Designing a minibinder for a lipoyl-binding domain

The target is a lipoyl-binding domain-containing protein from Planctomycetia.

Target sequence: MTSSAFYEVRIPDFEIPAARLFLTAWLSSSGTHVESDDPLCEICAGDIVIEIMAKRNGVFYHAAVDVDDELVTGTLIGKIELESQFKR

Starting binder sequence: NESEEERKRKEKLRKLWEELIELIKIWRKLRRQGKLTPEIRQQYKKEFEEILEEIKENIIDPGVRVRIKGR

Modelled complex:
Amino acid sequence: MTSSAFYEVRIPDFEIPAARLFLTAWLSSSGTHVESDDPLCEICAGDIVIEIMAKRNGVFYHAAVDVDDELVTGTLIGKIELESQFKR
Amino acid sequence: NESEEERKRKEKLRKLWEELIELIKIWRKLRRQGKLTPEIRQQYKKEFEEILEEIKENIIDPGVRVRIKGR
């Protein structure tokens, strides 16, 4: 039996001292197909800009996070729905 | 259950971020004072690129790209 699996896209711990992180842009729309290394979103820590890249192929769905929201380590920013592992 | 190697990497990463943040503060001051000559801009560009590459090598999650605003 096969079912869809999701890869959770979460803010990693960047180890930036005393930084506050904010979502500044979505770079991939919710419900679209993405490939590994496609940019998903842009976040900032002051003058430091960080792009989060896809680590899997699949359909990307946004979490309930809007542009200008503050983010913390572990914040879910989205999920990638992975394709089935089995074919017939 | 963090390994000694992981702790050293995190310490190095924190120091690299501190160095970058300090470099940005100095660069902003020079820019505000109108003291960014072409030679100084190129030197800072090289410094930023070197530090950012070291940060990339030490980030625990390699699925990110990092840059500086308004270079």
């Amino acid at each position: 039996m096969t079912s869809s699996a999701f890869y959770e896209v979460r803010i990693p711990d960047f180890e930036i001292p005393a930084a506050r992180l904010f979502l500044t842009a979505w770079l991939s729309s919710s419900g679209t197909h993405v490939e590994s290394d496609d940019p998903l979103c842009e976040i900032c820590a002051g003058d430091i800009v960080i792009e989060i890249m896809a680590k899997r192929n699949g359909v990307f769905y946004h979490a309930a996070v809007d542009v200008d929201d503050e983010l913390v380590t572990g914040t879910l920013i989205g999920k990638i729905e992975l394709e089935s592992q089995f074919k017939r | 259950n963090e390994s000694e190697e992981e702790r050293k990497r995190k310490e190095k990463l924190r120091k690299l971020w501190e160095e970058l943040i300090e470099l940005i503060k100095i660069w902003r001051k020079l820019r505000r004072q109108g003291k960014l000559t072409p030679e100084i801009r190129q030197q800072y560009k090289k410094e930023f690129e070197e530090i950012l590459e070291e940060i990339k090598e030490n980030i625990i999650d390699p699925g990110v790209r990092v840059r500086i605003k308004g270079r």

Every structure and binding outcome here is computed rather than measured.

Design 1. We begin with E18N and R28Q, which are predicted to roughly match the starting binder, our parent sequence. Both sit in the binder's first helix. E18 rests against target P17, which the shorter asparagine only grazes, and the R28 salt bridge to target D47 becomes a hydrogen bond. A neutral polar partner for D47 appears sufficient, but we keep neither change.

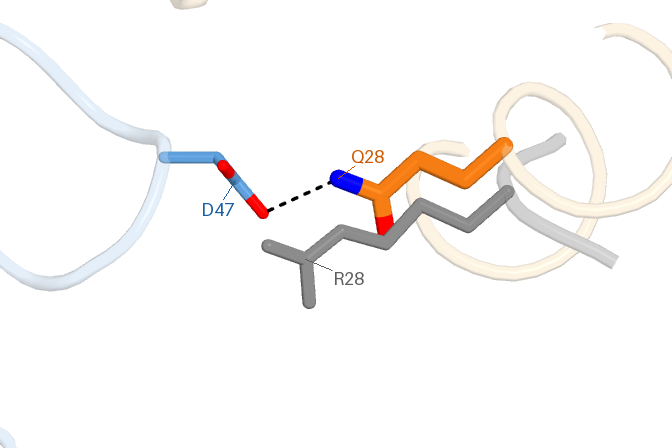
R28Q beside target D47, with the old side chain in gray, the new one in orange and the target in blue. Each close-up shows one of several predicted models, with close polar atoms joined by dashes; the description keeps to bonds found in a majority of the models.

Design 2. With W17G and K69R, predicted binding is far looser than for the parent sequence, which stays. Binder W17, in the first helix, lies against target I16, P17 and I48 and hydrogen-bonds to the F14 backbone. Binder K69, in the terminal loop, bonds to the backbone of target G46 and D47. The new design cannot be placed reliably, but glycine plausibly leaves a large hydrophobic surface uncovered.

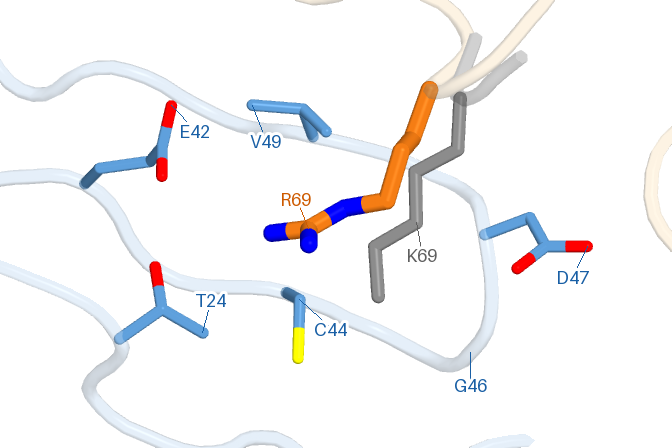
K69R with target T24, E42, C44, G46, D47 and V49.

Design 3. Introduced together, I59L, V66M and R67H improve the predicted affinity. In a binder loop, L59 reaches target F14, where isoleucine made no lasting contact. On the binder's strand, M66 meets target I50 as valine did, and H67 gives up a salt bridge to target E42 while keeping its backbone bond to V49. Target E15 exchanges its contact with binder K10 for a salt bridge with R9. Extra hydrophobic cover for F14 may help, though no change is isolated. This becomes the parent sequence.

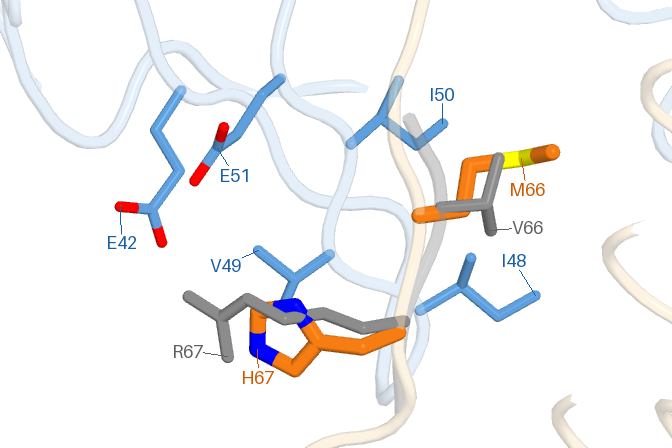
R67H and V66M with target E42, I48, V49, I50 and E51.

Design 4. The pair D61E and R65E is predicted to underperform the parent sequence and is dropped. In the binder's loop, E61 keeps the salt bridge to target K55 but leaves P12. On its strand, E65 retains the backbone bond to target E51 but loses the bridge to D37. Placing a negative charge near those acidic residues may add to the cost of the lost packing.

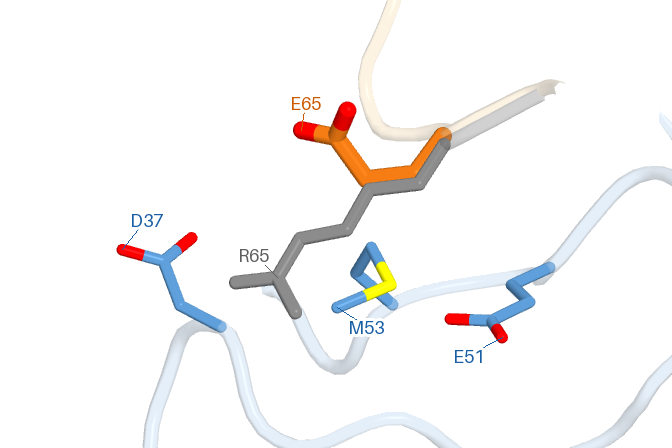
R65E with target D37, E51 and M53.

Design 5. With R9H, I21Y and M66W, the binder is expected to hold the target far more loosely. In the parent sequence, helix residue R9 pairs with target E15, I21 grazes target P17, and strand residue M66 rests on target I50. No dependable arrangement emerges for the new complex. The larger rings might crowd the interface, but we cannot assign blame, and we keep none of these changes.

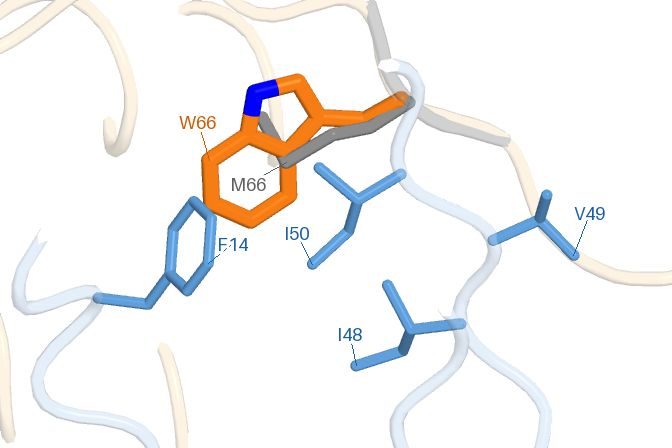
M66W with target F14, I48, V49 and I50.

Design 6. Introducing W17I and K69R severely compromises the predicted affinity, so the parent sequence stands. Binder I17 touches only target I16, giving up P17, I48 and the bond to the F14 backbone. Binder R69 still holds target D47 and V49 but loses its bond to G46. Isoleucine lacks both the broad ring and the NH of tryptophan, a likely cost, although K69R again shares the suspicion.

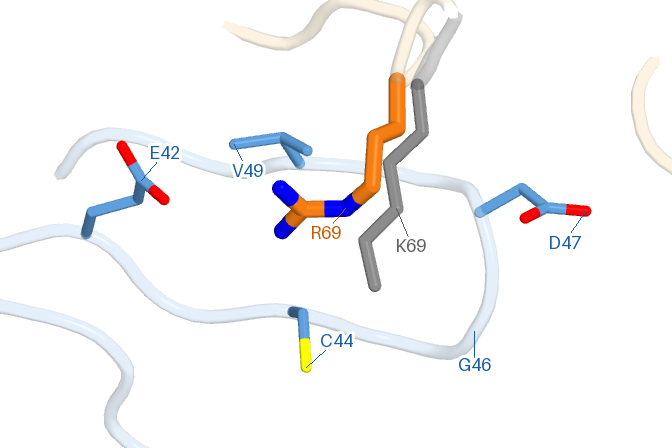
K69R with target E42, C44, G46, D47 and V49.

Design 7. The set L59A, R65L and I68L is predicted to fall far below the parent sequence and is discarded. It shortens the loop side chain covering target F14, removes the strand's charged partner for target D37, and reshapes the strand residue against target I48. The resulting placement is too uncertain to read, so we can only suspect that several supports weaken at once.

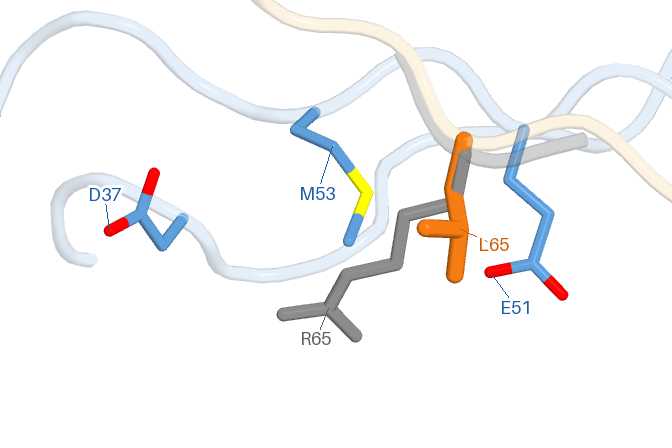
R65L with target D37, E51 and M53.

Design 8. With G63M and R65E, modelled binding is much like that of the parent sequence, which we retain. Binder E65 again loses the bridge to target D37. In the loop, M63 keeps the backbone bond to target M53 and adds packing against D37, M53 and K55, while binder V64 reaches target I52. That added contact may offset the charge reversal, or the reversal may simply cost little.

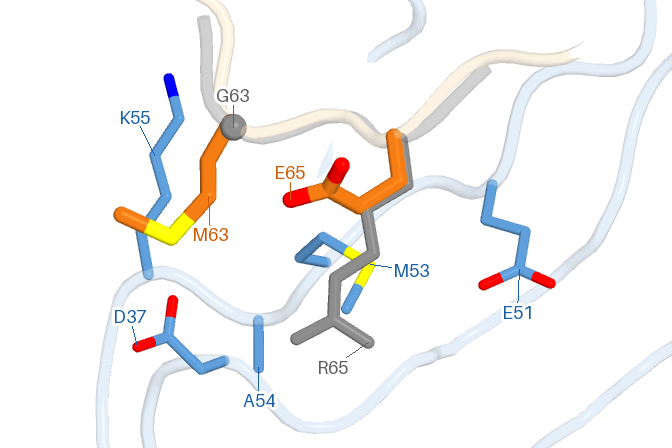
G63M and R65E with target D37, E51, M53, A54 and K55.

Design 9. Placed in the first helix, L13I and W17M greatly reduce the predicted affinity and are left behind. Binder I13 still touches target E15, although the R9 bridge to E15 gives way to one from binder R14. M17 lies against target F14 and I16 but loses P17, I48 and the backbone hydrogen bond. Binder K69 is unchanged this time, strengthening the inference that the tryptophan itself matters.

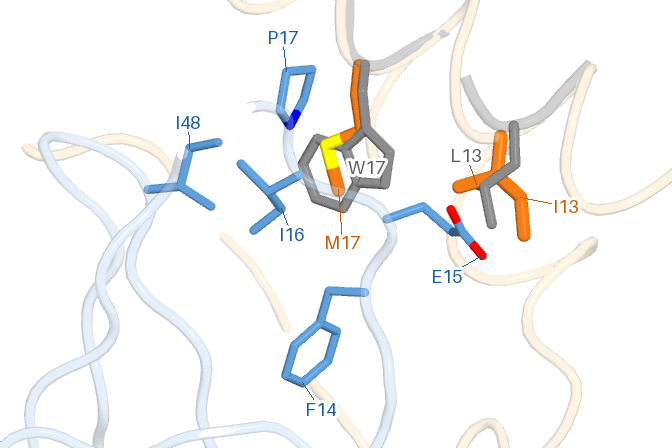
W17M and L13I with target F14, E15, I16, P17 and I48.

Design 10. The pair L20H and I21R is predicted to underperform the parent sequence by a wide margin, so neither stays. In the first helix, H20 still meets target I48, while R21 finds no stable partner. Binder I24 and I68 both lose contact with I48. Polar side chains here probably disturb the hydrophobic cluster that the binder's helix and strand form around that isoleucine.

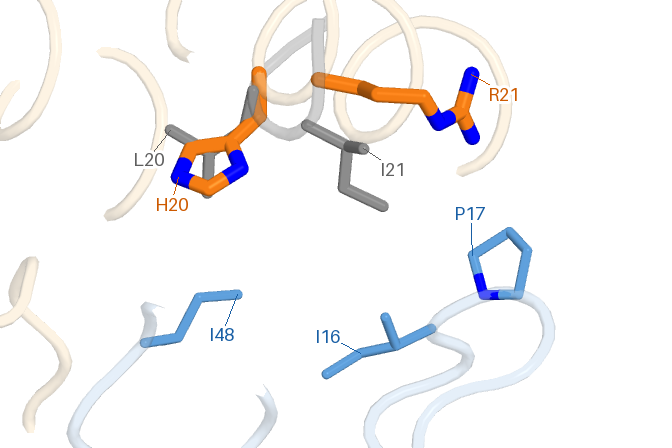
L20H and I21R with target I16, P17 and I48.

Design 11. With R9E, V64L and R65K, predicted binding is far looser, and the parent sequence remains. Binder E9 loses the salt bridge to target E15, whose charge it now shares. K65 keeps its backbone bond to target E51 but no longer bridges to D37. Loop residue L64 adds target I52 to its contacts with F14 and I50. Lost charge pairing may outweigh that packing, or leucine may fit less comfortably.

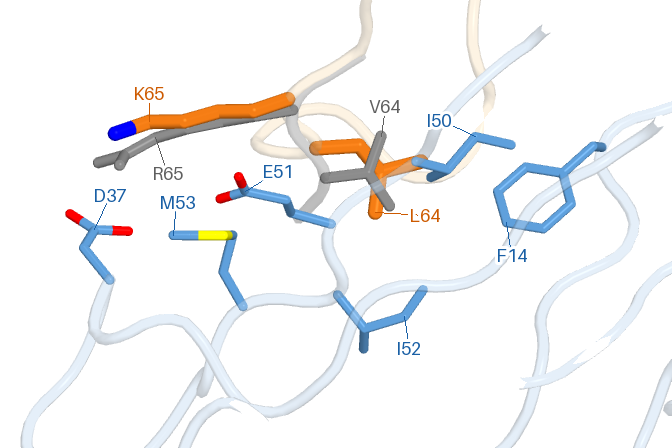
V64L and R65K with target F14, D37, I50, E51, I52 and M53.

Design 12. Introduced into the binder, L59H, G63A and H67F lower the predicted affinity and are set aside. Yet H59 stays on target F14 and bonds to the D13 backbone, A63 adds target K55, and F67 adds target E51. These contacts do not explain the decline. One possibility is that polar histidine suits the F14 ring less well than leucine.

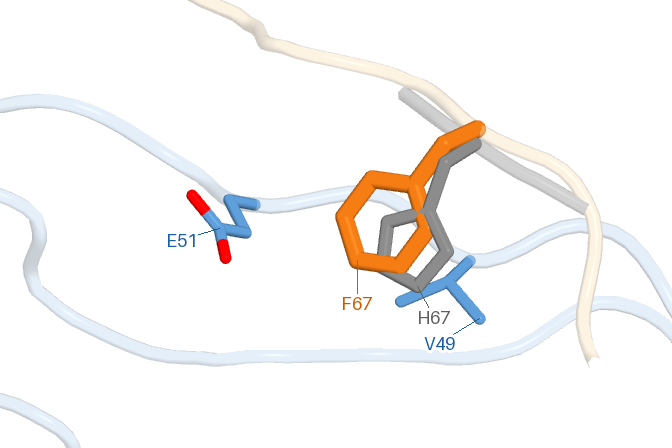
H67F with target V49 and E51.

Design 13. The set L13Y, I21V and R65K is predicted to trail far behind the parent sequence, which we keep. Binder Y13 now hydrogen-bonds to the backbone of target F14, while W17 loses its own bond there and its contact with target P17. Tyrosine may be competing with tryptophan. However, binder V21 makes no lasting contact, and the bridges to target E15 and D37 also disappear, so the cause may be shared.

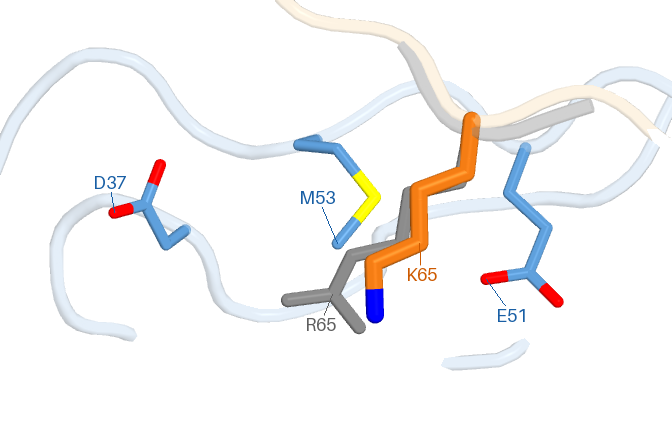
R65K with target D37, E51 and M53.

Design 14. With the loop changes D61E and G63F, the design is expected to bind about as tightly as the parent sequence. Binder E61 keeps both target P12 and the salt bridge to K55. F63 leans on target K55 and preserves the backbone bond to M53. Position 63 again seems to have room for bulk, but neither change is carried forward.

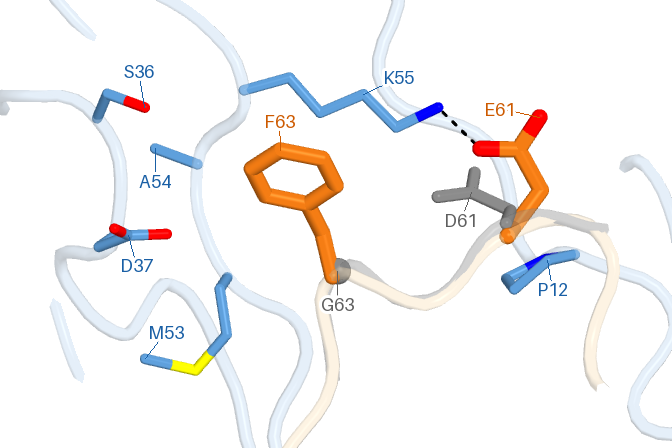
G63F and D61E with target P12, S36, D37, M53, A54 and K55.

Design 15. Introducing E57P and H67W improves the predicted affinity and gives us a new parent sequence. Position 57, in the binder's second helix, has no lasting target contact before or after. W67 keeps its hold on target V49 and extends to E51. Binder R65 gains a salt bridge to E51, while G63 loses its backbone bond to target M53. The new contacts might help, but proline could equally act by shaping the nearby loop.

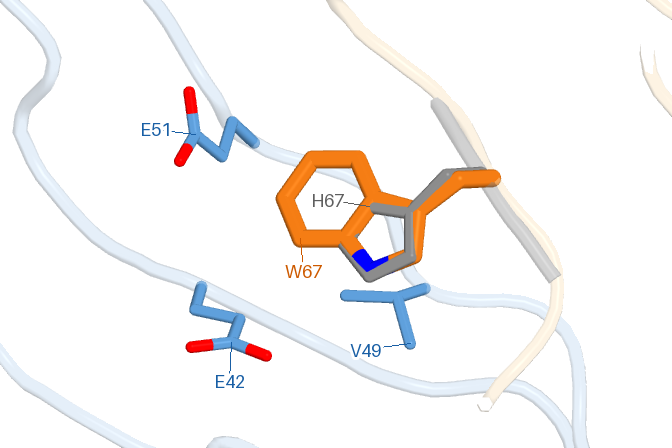
H67W with target E42, V49 and E51.

Design 16. The pair W67H and R71Q is predicted to outperform that parent sequence and replaces it. Restored H67 keeps the backbone bond and packing with target V49, but the contact with E51 goes, as does the bridge from binder R65 to E51. The binder's terminal residue 71 has no stable partner in either form. The contacts leave this gain unexplained, though they suggest that tryptophan at 67 is dispensable.

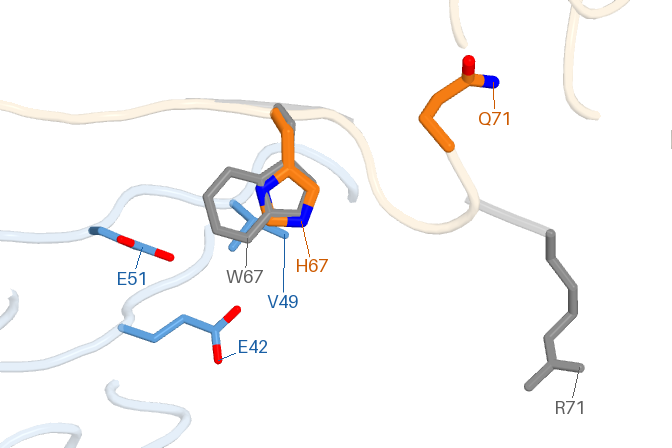
W67H and R71Q with target E42, V49 and E51.

Design 17. With W17M, P62D and I68V, predicted binding is far looser, so the parent sequence stands. Binder M17 touches target F14, E15 and I16 but loses tryptophan's backbone hydrogen bonding and its reach to P17 and I48. On the strand, the shorter V68 also leaves target I48 and merely brushes D47. Loop residue D62 gains a salt bridge to target K55, apparently too little to compensate.

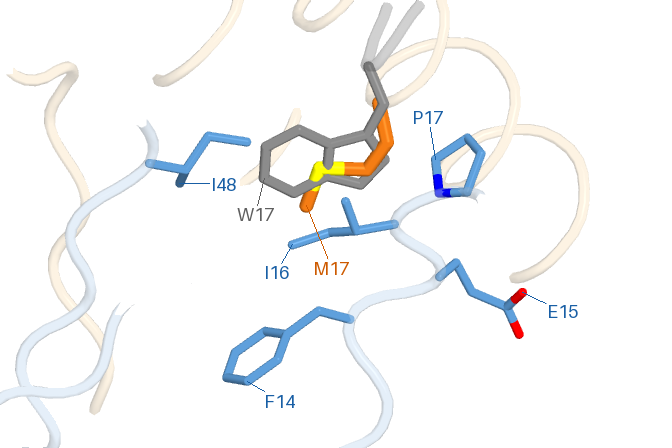
W17M with target F14, E15, I16, P17 and I48.

The best overall is design 16, which carries E57P, I59L, V66M, R67H and R71Q and is predicted to bind far better than the starting binder, with a confidently modelled interface.

Final sequence: NESEEERKRKEKLRKLWEELIELIKIWRKLRRQGKLTPEIRQQYKKEFEEILEEIKPNLIDPGVRMHIKGQ

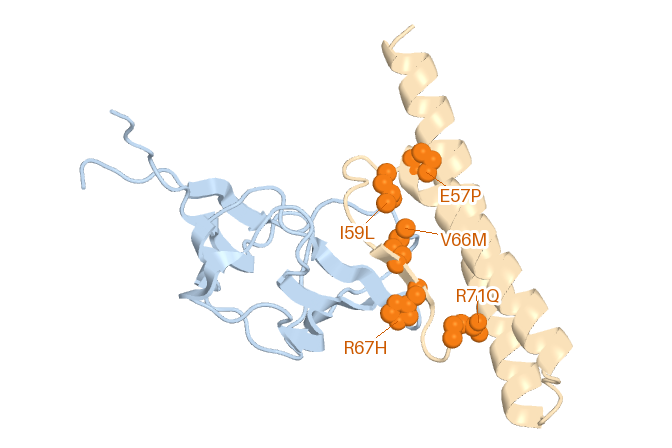
The whole final complex, with the target in pale blue, the binder in pale orange and side chains that differ from the start as orange spheres.

So what does this target want? The predictions favor a helix and a strand that together cover its hydrophobic residues. On the helix, they favor tryptophan at binder position 17, spanning target I16, P17 and I48 while bonding to the neighbouring backbone. They favor aliphatic side chains at binder 20, 24 and 68 around target I48, and hydrophobic L59, V64 and M66 over target F14 and I50. Binder residues 65, 67 and 69 pair backbone to backbone with target E51, V49 and D47, and the favored design has arginine, histidine and lysine there.

Around that core, the favored design pairs binder R9, R28 and D61 with target E15, D47 and K55, although glutamine at 28 and bulk at 63 appear tolerated. Because changes always come in groups, single-position preferences remain inferences. With that caution, the predictions argue against replacing W17, crowding it with tyrosine at 13, putting polar residues at 20 and 21, or giving up the bridges from 9 and 65 together. They favor preserving the hydrophobic core over adding contacts at its edge.